# A nanobody on a DUF1579 domain protein: the interface, edit by edit

The target is a DUF1579 domain-containing protein from Agarivorans, and the binder is a nanobody. Both are numbered sequentially along the chains shown, so the binder's numbers follow no antibody scheme.

Target sequence: MKLSILLLPFLLTSGLLHAQDAINLDSLIGLWGSSEDQGQSIWGYDQYNADGTINSWGTFPDSIADFRIDGRYEISGELGTTICLTISRTSHPEILPVGTQWCDQIISISEDEFVYQDPDGEQHVLYRQKVGEAYY

Starting binder sequence: EVQLVESGGGLVQPGGSLRLSCVGSGRTGSVIDWGWYRQAPGQEPEFLARITRGGIANYADSVKGRFTISRDLAKSTVYLQMDYLKPEDTAVYYCNAVRRPFFEQAWGQGTQVTVSS

This is the structural model for those sequences.
Amino acid sequence: MKLSILLLPFLLTSGLLHAQDAINLDSLIGLWGSSEDQGQSIWGYDQYNADGTINSWGTFPDSIADFRIDGRYEISGELGTTICLTISRTSHPEILPVGTQWCDQIISISEDEFVYQDPDGEQHVLYRQKVGEAYY
Amino acid sequence: EVQLVESGGGLVQPGGSLRLSCVGSGRTGSVIDWGWYRQAPGQEPEFLARITRGGIANYADSVKGRFTISRDLAKSTVYLQMDYLKPEDTAVYYCNAVRRPFFEQAWGQGTQVTVSS
């Protein structure tokens, strides 16, 4: 089911037209899990750190190989909703080299879910995990 | 879904040059990097070059200085310029793309390069 976000009339500023509410970036910090079954099983983890670094690890979905990636994230854009990640260290440089970068649009961050939209317009959900539930 | 189609292979004399192209279609906005690989008969596949969306390129030692990878994001196309070709470069050349969020790989069907007098 596609959630249509029609919150544009509820923009944060009176009389100004904004596409989205401001995102609370402190809520990004923590451990997030990627899942194909709404958080019941986690194939990969992202740890967002307050110092601007990210640690990601998991198992490639079409392989038996595990991956480990370190990088940095940056928030930008007119509404502060563009998040870009750049790989600084990788276990698999032949498929995920250092310097690989991608950017997504943050849709929402809650206690349980981090929703983002990729450049093709597809939305994806990450599920908050307890710190220490999985080890890097 | 991303589909990749290679072209530009052919027969070339030693010392010659070829430019391979790889055209992507489908959901190419989620592709984060592209690569070229080759496989000669009876040999293991060999990594050649990989380029990020931002244009940072990495090369295998065996082709560094002779091969150049580049991309044109507007055309969803990646190129491999191959110079000073040797008979040892004879192989089927494959384009590869990695896309988010699952880091899955897409492969083309390959294009034959033959370096022979």

No binding was measured for these notes: every structure and every effect is a computed prediction.

## The site and the starting contacts

The target's site combines greasy, aromatic strand residues (Trp43, Phe67, Ile69, Trp102) with loops around Phe60, Pro61 and Glu94 to Val98. Acidic residues lie among them: Glu36, Asp104, Asp120 and Glu122.

In the starting model, the binder's first loop (CDR1) places Arg27 against target Glu122, the backbones of Gly29 and Ser30 on Asp120, and Ile32 on Thr100 and Trp102. In the second loop (CDR2), Arg50 holds the stretch from Glu94 to Pro97, while Thr52 and Ile56 touch Thr100 and Gly99. The third loop (CDR3) carries Val98, Arg100, Pro101, Phe102 and Phe103. Two framework residues, Tyr37 and Phe47, meet Glu94.

Each step below tries its edits on the working design, the best version so far.

## The third loop

Step 1 makes R100G and F103M. The binder bearing both edits is predicted to engage the target far less tightly than the working design does, so neither is kept. Arg100 had packed on target Trp102 and paired with Asp104; Gly100 makes no steady contact. Phe103 had touched Phe60, Phe67, Ile69, Leu96 and Trp102, and Met103 keeps only Leu96. The likely reason is the joint loss of a charge pair and an aromatic anchor, though the step cannot apportion the blame.

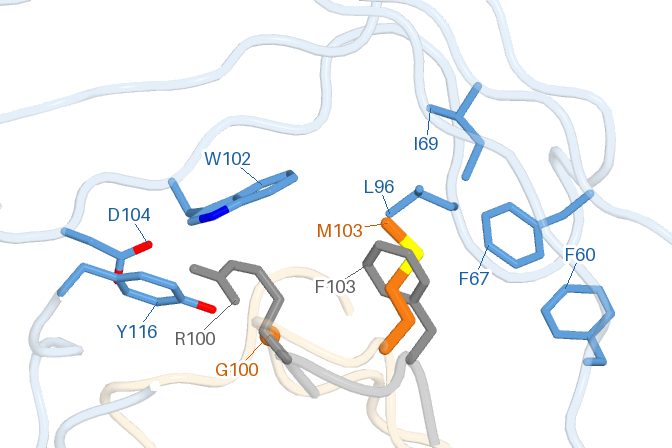
Close-up of R100G and F103M, with the old side chains gray, the new ones orange and target residues, including Leu96, Trp102 and Asp104, blue. Throughout, dashed lines are the polar contacts of just the one model drawn; the discussion ignores those that don't recur across predictions.

Step 2 makes R100W and E104H. This variant, modelled in complex with the target, is seemingly a far weaker binder, and the working design stands. Trp100 still packs on Trp102, adds Tyr116, and hydrogen-bonds to Asp104 and Tyr116. His104 gains contact with Pro61, where Glu104 had no steady partner. What disappears is the salt bridge to Asp104, and a neutral Trp cannot restore it. That may matter, but the new contacts leave the size of the drop partly unexplained.

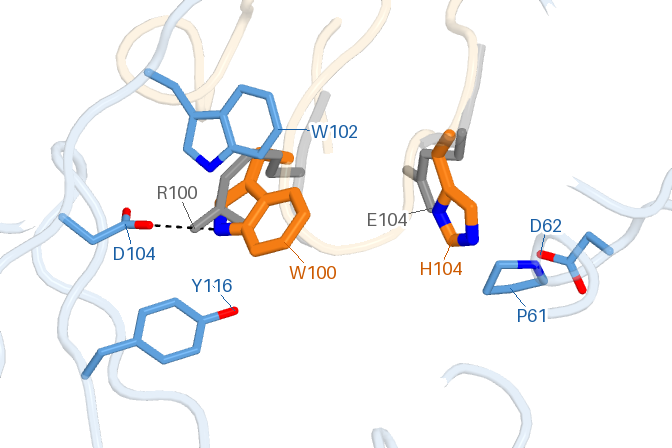
Close-up of R100W and E104H, with target residues Pro61, Asp62, Trp102, Asp104 and Tyr116.

Step 3 makes V98K alone. With V98K in place, predicted binding falls a long way, and the edit is dropped. Val98 packs on target Ile95, one apolar side chain against another. For Lys98 the model settles on no reliable placement. A plausible reason is that a long, charged side chain fits poorly where a small, greasy one sat.

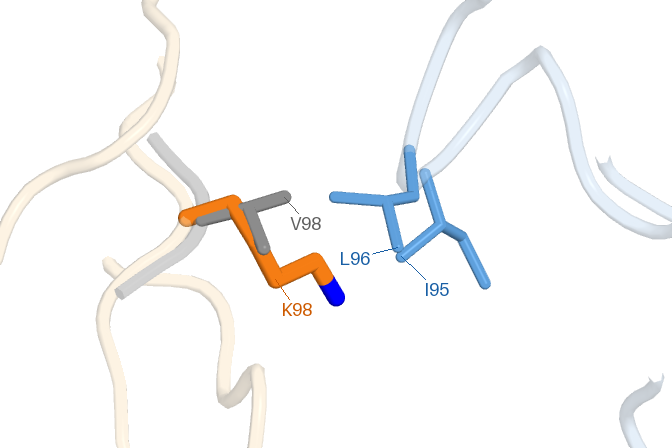
Close-up of V98K, with target residues Ile95 and Leu96.

## The first and second loops

Step 4 makes I32G alone. Mutant I32G; predicted target binding strongly diminished, and Ile32 stays. Ile32 lies in the first loop and packs on Thr100 and Trp102. Glycine has no side chain to fill that space, and the model no longer places the residue with confidence. Lost apolar contact is the natural inference.

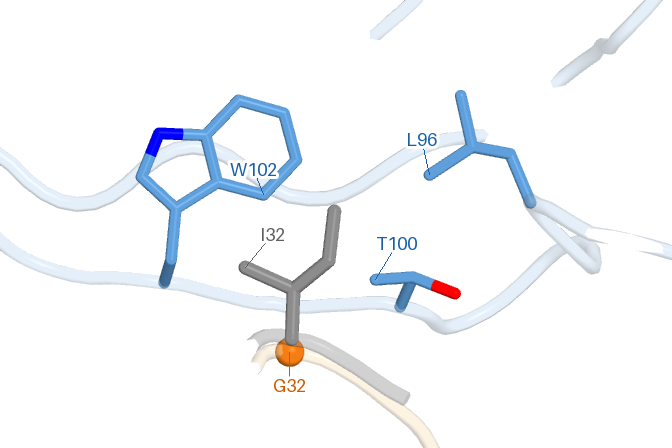
Close-up of I32G, with target residues Leu96, Thr100 and Trp102.

Step 5 makes G29T and F102S. If the binder takes on both edits, its engagement with the target will likely be preserved, more or less; with no gain, neither is carried forward. Thr29 packs on Pro119 and hydrogen-bonds to Asp120, which Gly29 had reached through its backbone. Ser102 keeps Trp43 and Pro61 but gives up Glu36, and Phe103 lets go of Phe67. Gains at one end may offset losses at the other, although the pair cannot show this.

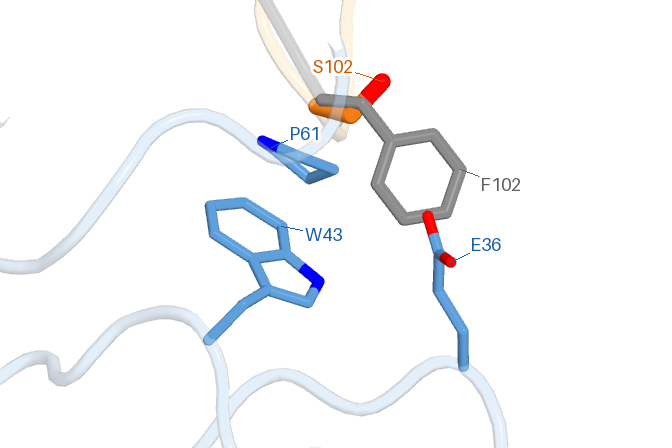
Close-up of F102S, with target residues Glu36, Trp43 and Pro61.

Step 6 makes T52K and N58F. The predicted affinity conferred by this pair trails that of the working design by a wide margin, and both edits are dropped. Thr52 packs on Thr100, while Asn58 only brushes Pro97. Neither replacement gets a dependable position in the model. Both new side chains are much bulkier, so crowding is a reasonable guess, but which one does the harm is unresolved.

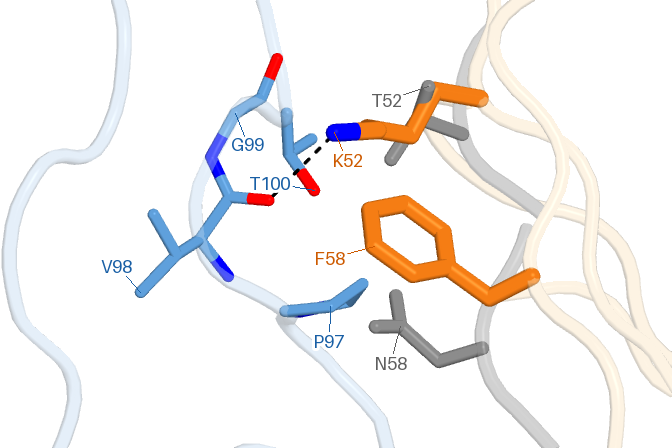
Close-up of T52K and N58F, with target residues Pro97, Val98, Gly99 and Thr100.

Step 7 makes R27D alone. The binder bearing R27D is predicted to engage the target less tightly than the working design does, so Arg27 remains. Arg27 packs on Glu122 and forms a salt bridge with it. Asp27 loses that bridge and sits near Asp120, another negative charge. Repulsion in place of attraction is the likely cause. Ile56 also loses its contact with Gly99.

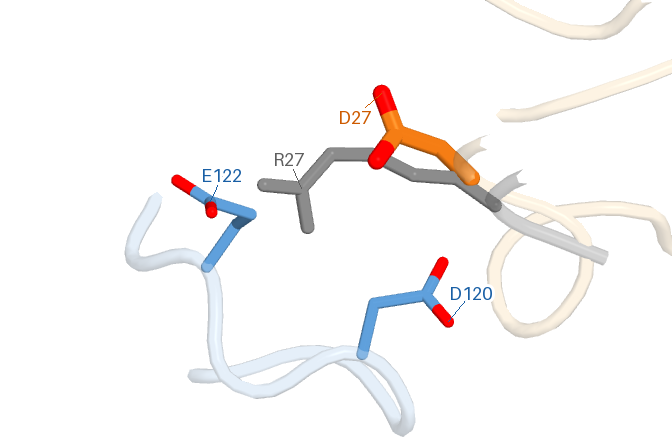
Close-up of R27D, with target residues Asp120 and Glu122.

## The third loop's tip and the first loop's core

Step 8 makes F102R alone. This variant, modelled in complex with the target, is seemingly a stronger binder, and F102R joins the working design. Phe102 had packed on Glu36, Trp43 and Pro61. Arg102 keeps Pro61 and forms salt bridges with Glu36 and Asp62. Its positive charge probably suits this acidic pair better than an aromatic ring does. There are costs: Phe103 loses Phe67 and Ile69, and the binder's Glu104 now lies near the like-charged Asp62.

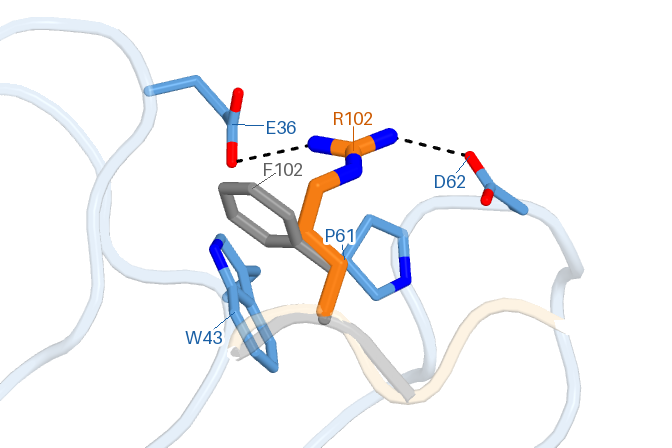
Close-up of F102R, with target residues Glu36, Trp43, Pro61 and Asp62.

Step 9 makes T28I and I32L. With both in place, predicted binding stays roughly level, and the working design is unchanged. Residue 28 grazes Asp120 before and after. Leu32 packs on Thr100 and Trp102 just as Ile32 did, which is unsurprising for two apolar side chains of equal size. Phe103 loses its contact with Trp102, with no clear predicted penalty.

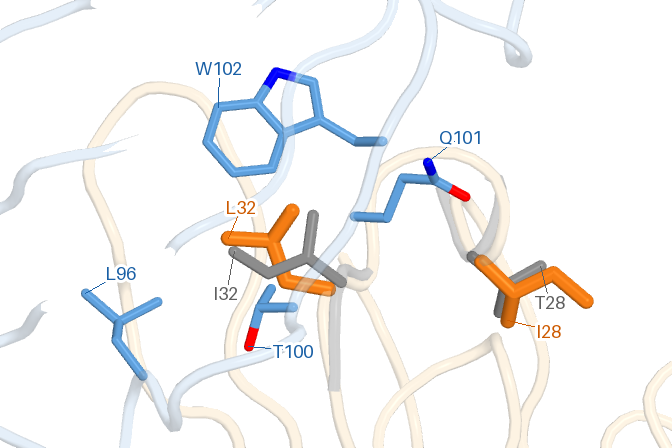
Close-up of T28I and I32L, with target residues Leu96, Thr100, Gln101 and Trp102.

Step 10 makes V31I alone. Mutant V31I; predicted target binding about preserved, and Val31 stays for now. Neither Val31 nor Ile31 has a steady target contact. A slightly larger apolar side chain that meets nothing on the target would be expected to change little.

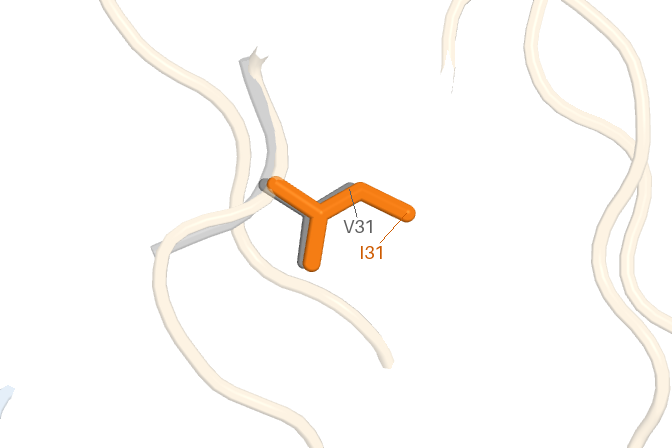
Close-up of V31I, where no target residue is close enough to be drawn.

## The second loop and its neighbors

Step 11 makes G29Q, G54Q and A57T. If the binder takes on these three edits, its engagement with the target will likely be enhanced, and all three are carried forward. Gln29 packs on Pro119 and Asp120 while keeping the backbone hydrogen bond to Asp120. In the second loop, Gln54 packs on Gln101 and its side chain hydrogen-bonds to that residue's backbone, where Gly54 touched nothing. Thr57, like Ala57, has no steady contact. Phe103 regains Ile69. The two glutamines offer the visible new contacts, but the edits were not tested apart.

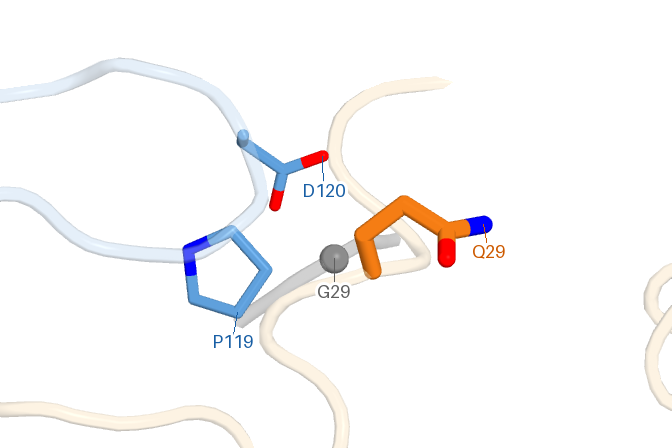
Close-up of G29Q, with target residues Pro119 and Asp120.

Step 12 makes I32V, R50K and E104M. The predicted affinity conferred by this trio trails that of the working design by far, and none is kept. Ile32 had packed on Thr100 and Trp102. Arg50 had hydrogen-bonded through its side chain to the backbone of Glu94 and packed on Glu94, Ile95 and Pro97. Glu104 had sat near like-charged Asp62. None of the new residues is placed reliably, so the contacts cannot say which edit hurts. Lys50 keeps the positive charge, so charge loss there cannot be the reason.

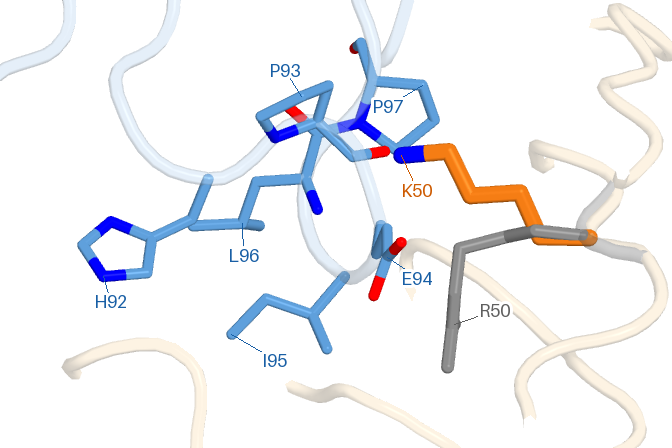
Close-up of R50K, laid onto the earlier design's pose, with target residues including Glu94, Ile95 and Pro97.

Step 13 makes I56V alone. The binder bearing I56V is predicted to engage the target about as tightly as the working design does, and Ile56 is retained. Ile56 packs on Gly99; the shorter Val56 only grazes Val98 and Gly99. The two are alike in character, which may explain the small effect. The model also loses the salt bridge between Arg100 and Asp104, and the contacts do not explain why that shows no cost.

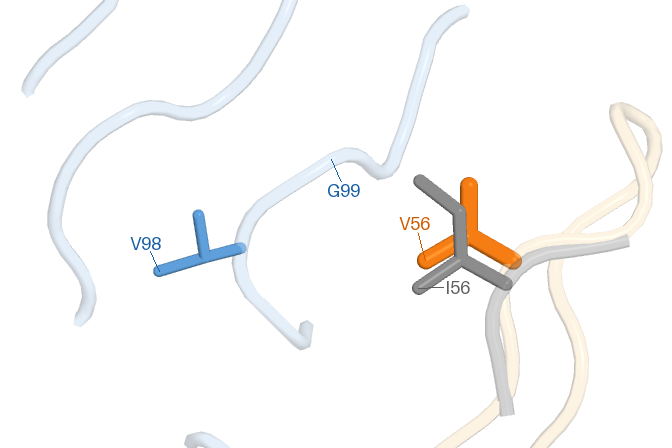
Close-up of I56V, with target residues Val98 and Gly99.

## The first loop and its partners

Step 14 makes V31I and D33S. This variant, modelled in complex with the target, is seemingly a stronger binder, and both edits are carried forward. Ile31 again touches nothing on the target. Asp33 had skimmed Ile95, Leu96, Pro97 and Thr100; Ser33 skims only Ile95. Removing a negative charge beside mostly apolar residues may help. Around it, Tyr37 now packs on Glu94 and bonds to its side chain instead of its backbone, and Pro101 reaches Trp43. Val98 loses Ile95, and Arg102 loses its bridge to Asp62. V31I alone did little in step 10, which points towards D33S without proving it.

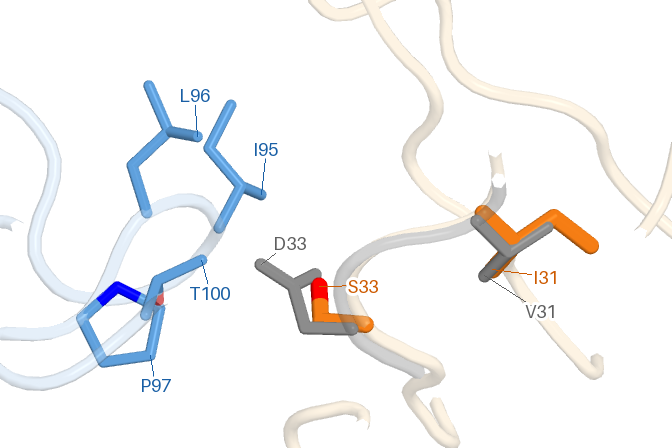
Close-up of V31I and D33S, with target residues Ile95, Leu96, Pro97 and Thr100.

Step 15 makes Q29K, I32F and R102M. With all three in place, predicted binding falls a long way, and the working design stays as it was. Lys29 repeats the contacts of Gln29. Phe32 keeps Thr100 and gains Leu96, but leaves Trp102. Arg102 had bridged to Glu36, hydrogen-bonded to Thr59 and to the backbones of Thr59 and Phe60, and packed on Trp43, Phe60 and Pro61. Met102 only packs, on Glu36, Trp43 and Pro61. An uncharged side chain cannot replace the salt bridge, a likely part of the loss, though I32F may contribute.

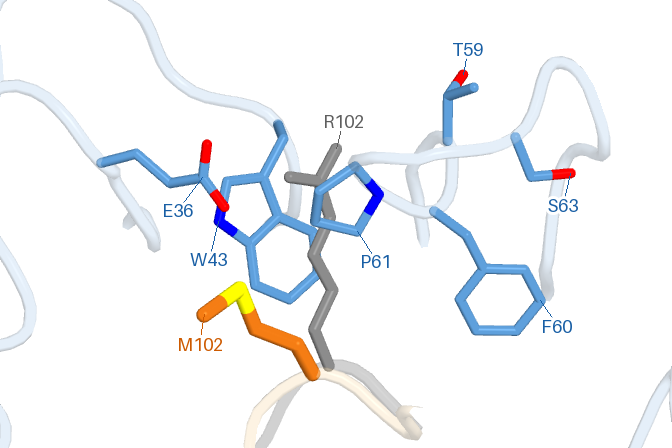
Close-up of R102M, with target residues including Glu36, Trp43, Thr59, Phe60 and Pro61.

Step 16 makes T28R and S30R. Mutant T28R, S30R; predicted target binding about preserved, and neither edit is kept. Arg28 grazes Asp120, as Thr28 did. Arg30 keeps the backbone hydrogen bond to Asp120 but loses the one made by the serine side chain. Arg27 gains a bond to Asp120's backbone, while Tyr37 loses Glu94 and Gln105 loses Ile95. Extra positive charge near acids looks favorable on paper; these mixed changes may cancel it.

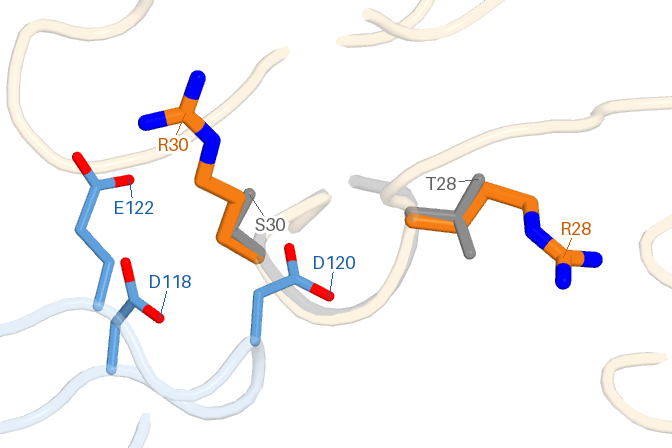
Close-up of T28R and S30R, with target residues Asp118, Asp120 and Glu122.

Step 17 makes R27I and R50Q. If the binder takes on both, its engagement with the target will likely be badly impaired, and both are dropped. Ile27 still packs on Asp120 but cannot form Arg27's salt bridge with Glu122. Gln50 keeps Pro97 and loses both Ile95 and the hydrogen bond to Glu94's backbone. Tyr37 also leaves Glu94, and Pro101 leaves Trp43. Arg102 regains Asp62 and Val98 regains Ile95, evidently without making up the difference. Losing two arginines' polar contacts is the likely reason, with their shares unknown.

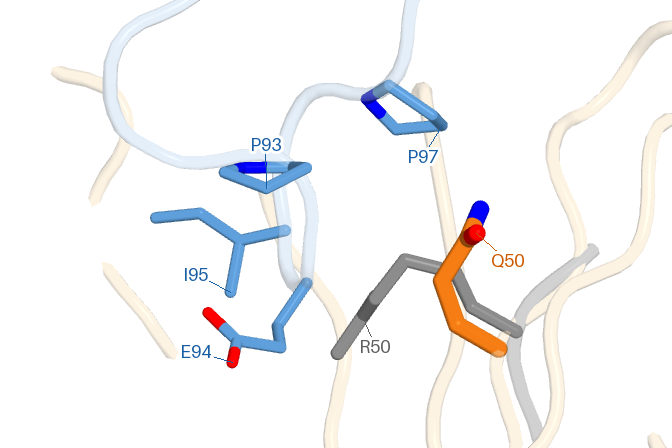
Close-up of R50Q, with target residues Pro93, Glu94, Ile95 and Pro97.

## The assembled interface

The overall best is the working design from step 14. It carries F102R, G29Q, G54Q, A57T, V31I and D33S, and is predicted to bind far better than the start. Whether it binds in reality is unknown.

Final binder sequence: EVQLVESGGGLVQPGGSLRLSCVGSGRTQSIISWGWYRQAPGQEPEFLARITRQGITNYADSVKGRFTISRDLAKSTVYLQMDYLKPEDTAVYYCNAVRRPRFEQAWGQGTQVTVSS

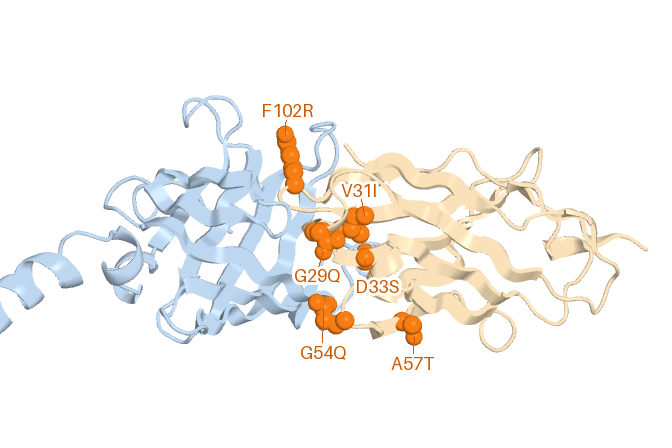
The whole final complex, with the target pale blue, the binder pale orange and the side chains that differ from the start shown as orange spheres.

## What this target wants from a binder

The predictions favor positive charge where the target is acidic. Arg27 facing Glu122 is the clearest case, since reversing its charge alone weakens predicted binding. Position 102 favors arginine over phenylalanine beside Glu36; serine and methionine were tried there only in company. Arg100 beside Asp104 looks valuable too, but both of its replacements came with other edits.

The middle of the site favors apolar side chains of the right size. Position 32 needs one: glycine alone is predicted to be very costly, leucine appears tolerated, and valine and phenylalanine remain uncertain because they arrived in groups. Position 98 favors a small apolar residue over lysine. Phe103 spans the greasy pocket and seems worth keeping, though its only replacement was paired. Position 56 accepts isoleucine or valine.

Arg50 probably does more than supply charge, since the step that swapped it for lysine also fared badly, but other edits were present both times it changed. Glutamine at 29 and 54 is a reasonable choice for polar contact with Asp120 and Gln101, and serine at 33 seems preferable to aspartate; each rests on a combined step.

The things to avoid, then, are negative charge near Asp120 and Glu122, a bare glycine at 32, and a lysine at 98. Bulky replacements at 52 and 58 also call for caution. Finally, a longer list of contacts does not guarantee stronger predicted binding: Trp100 gained partners in a step that fared far worse.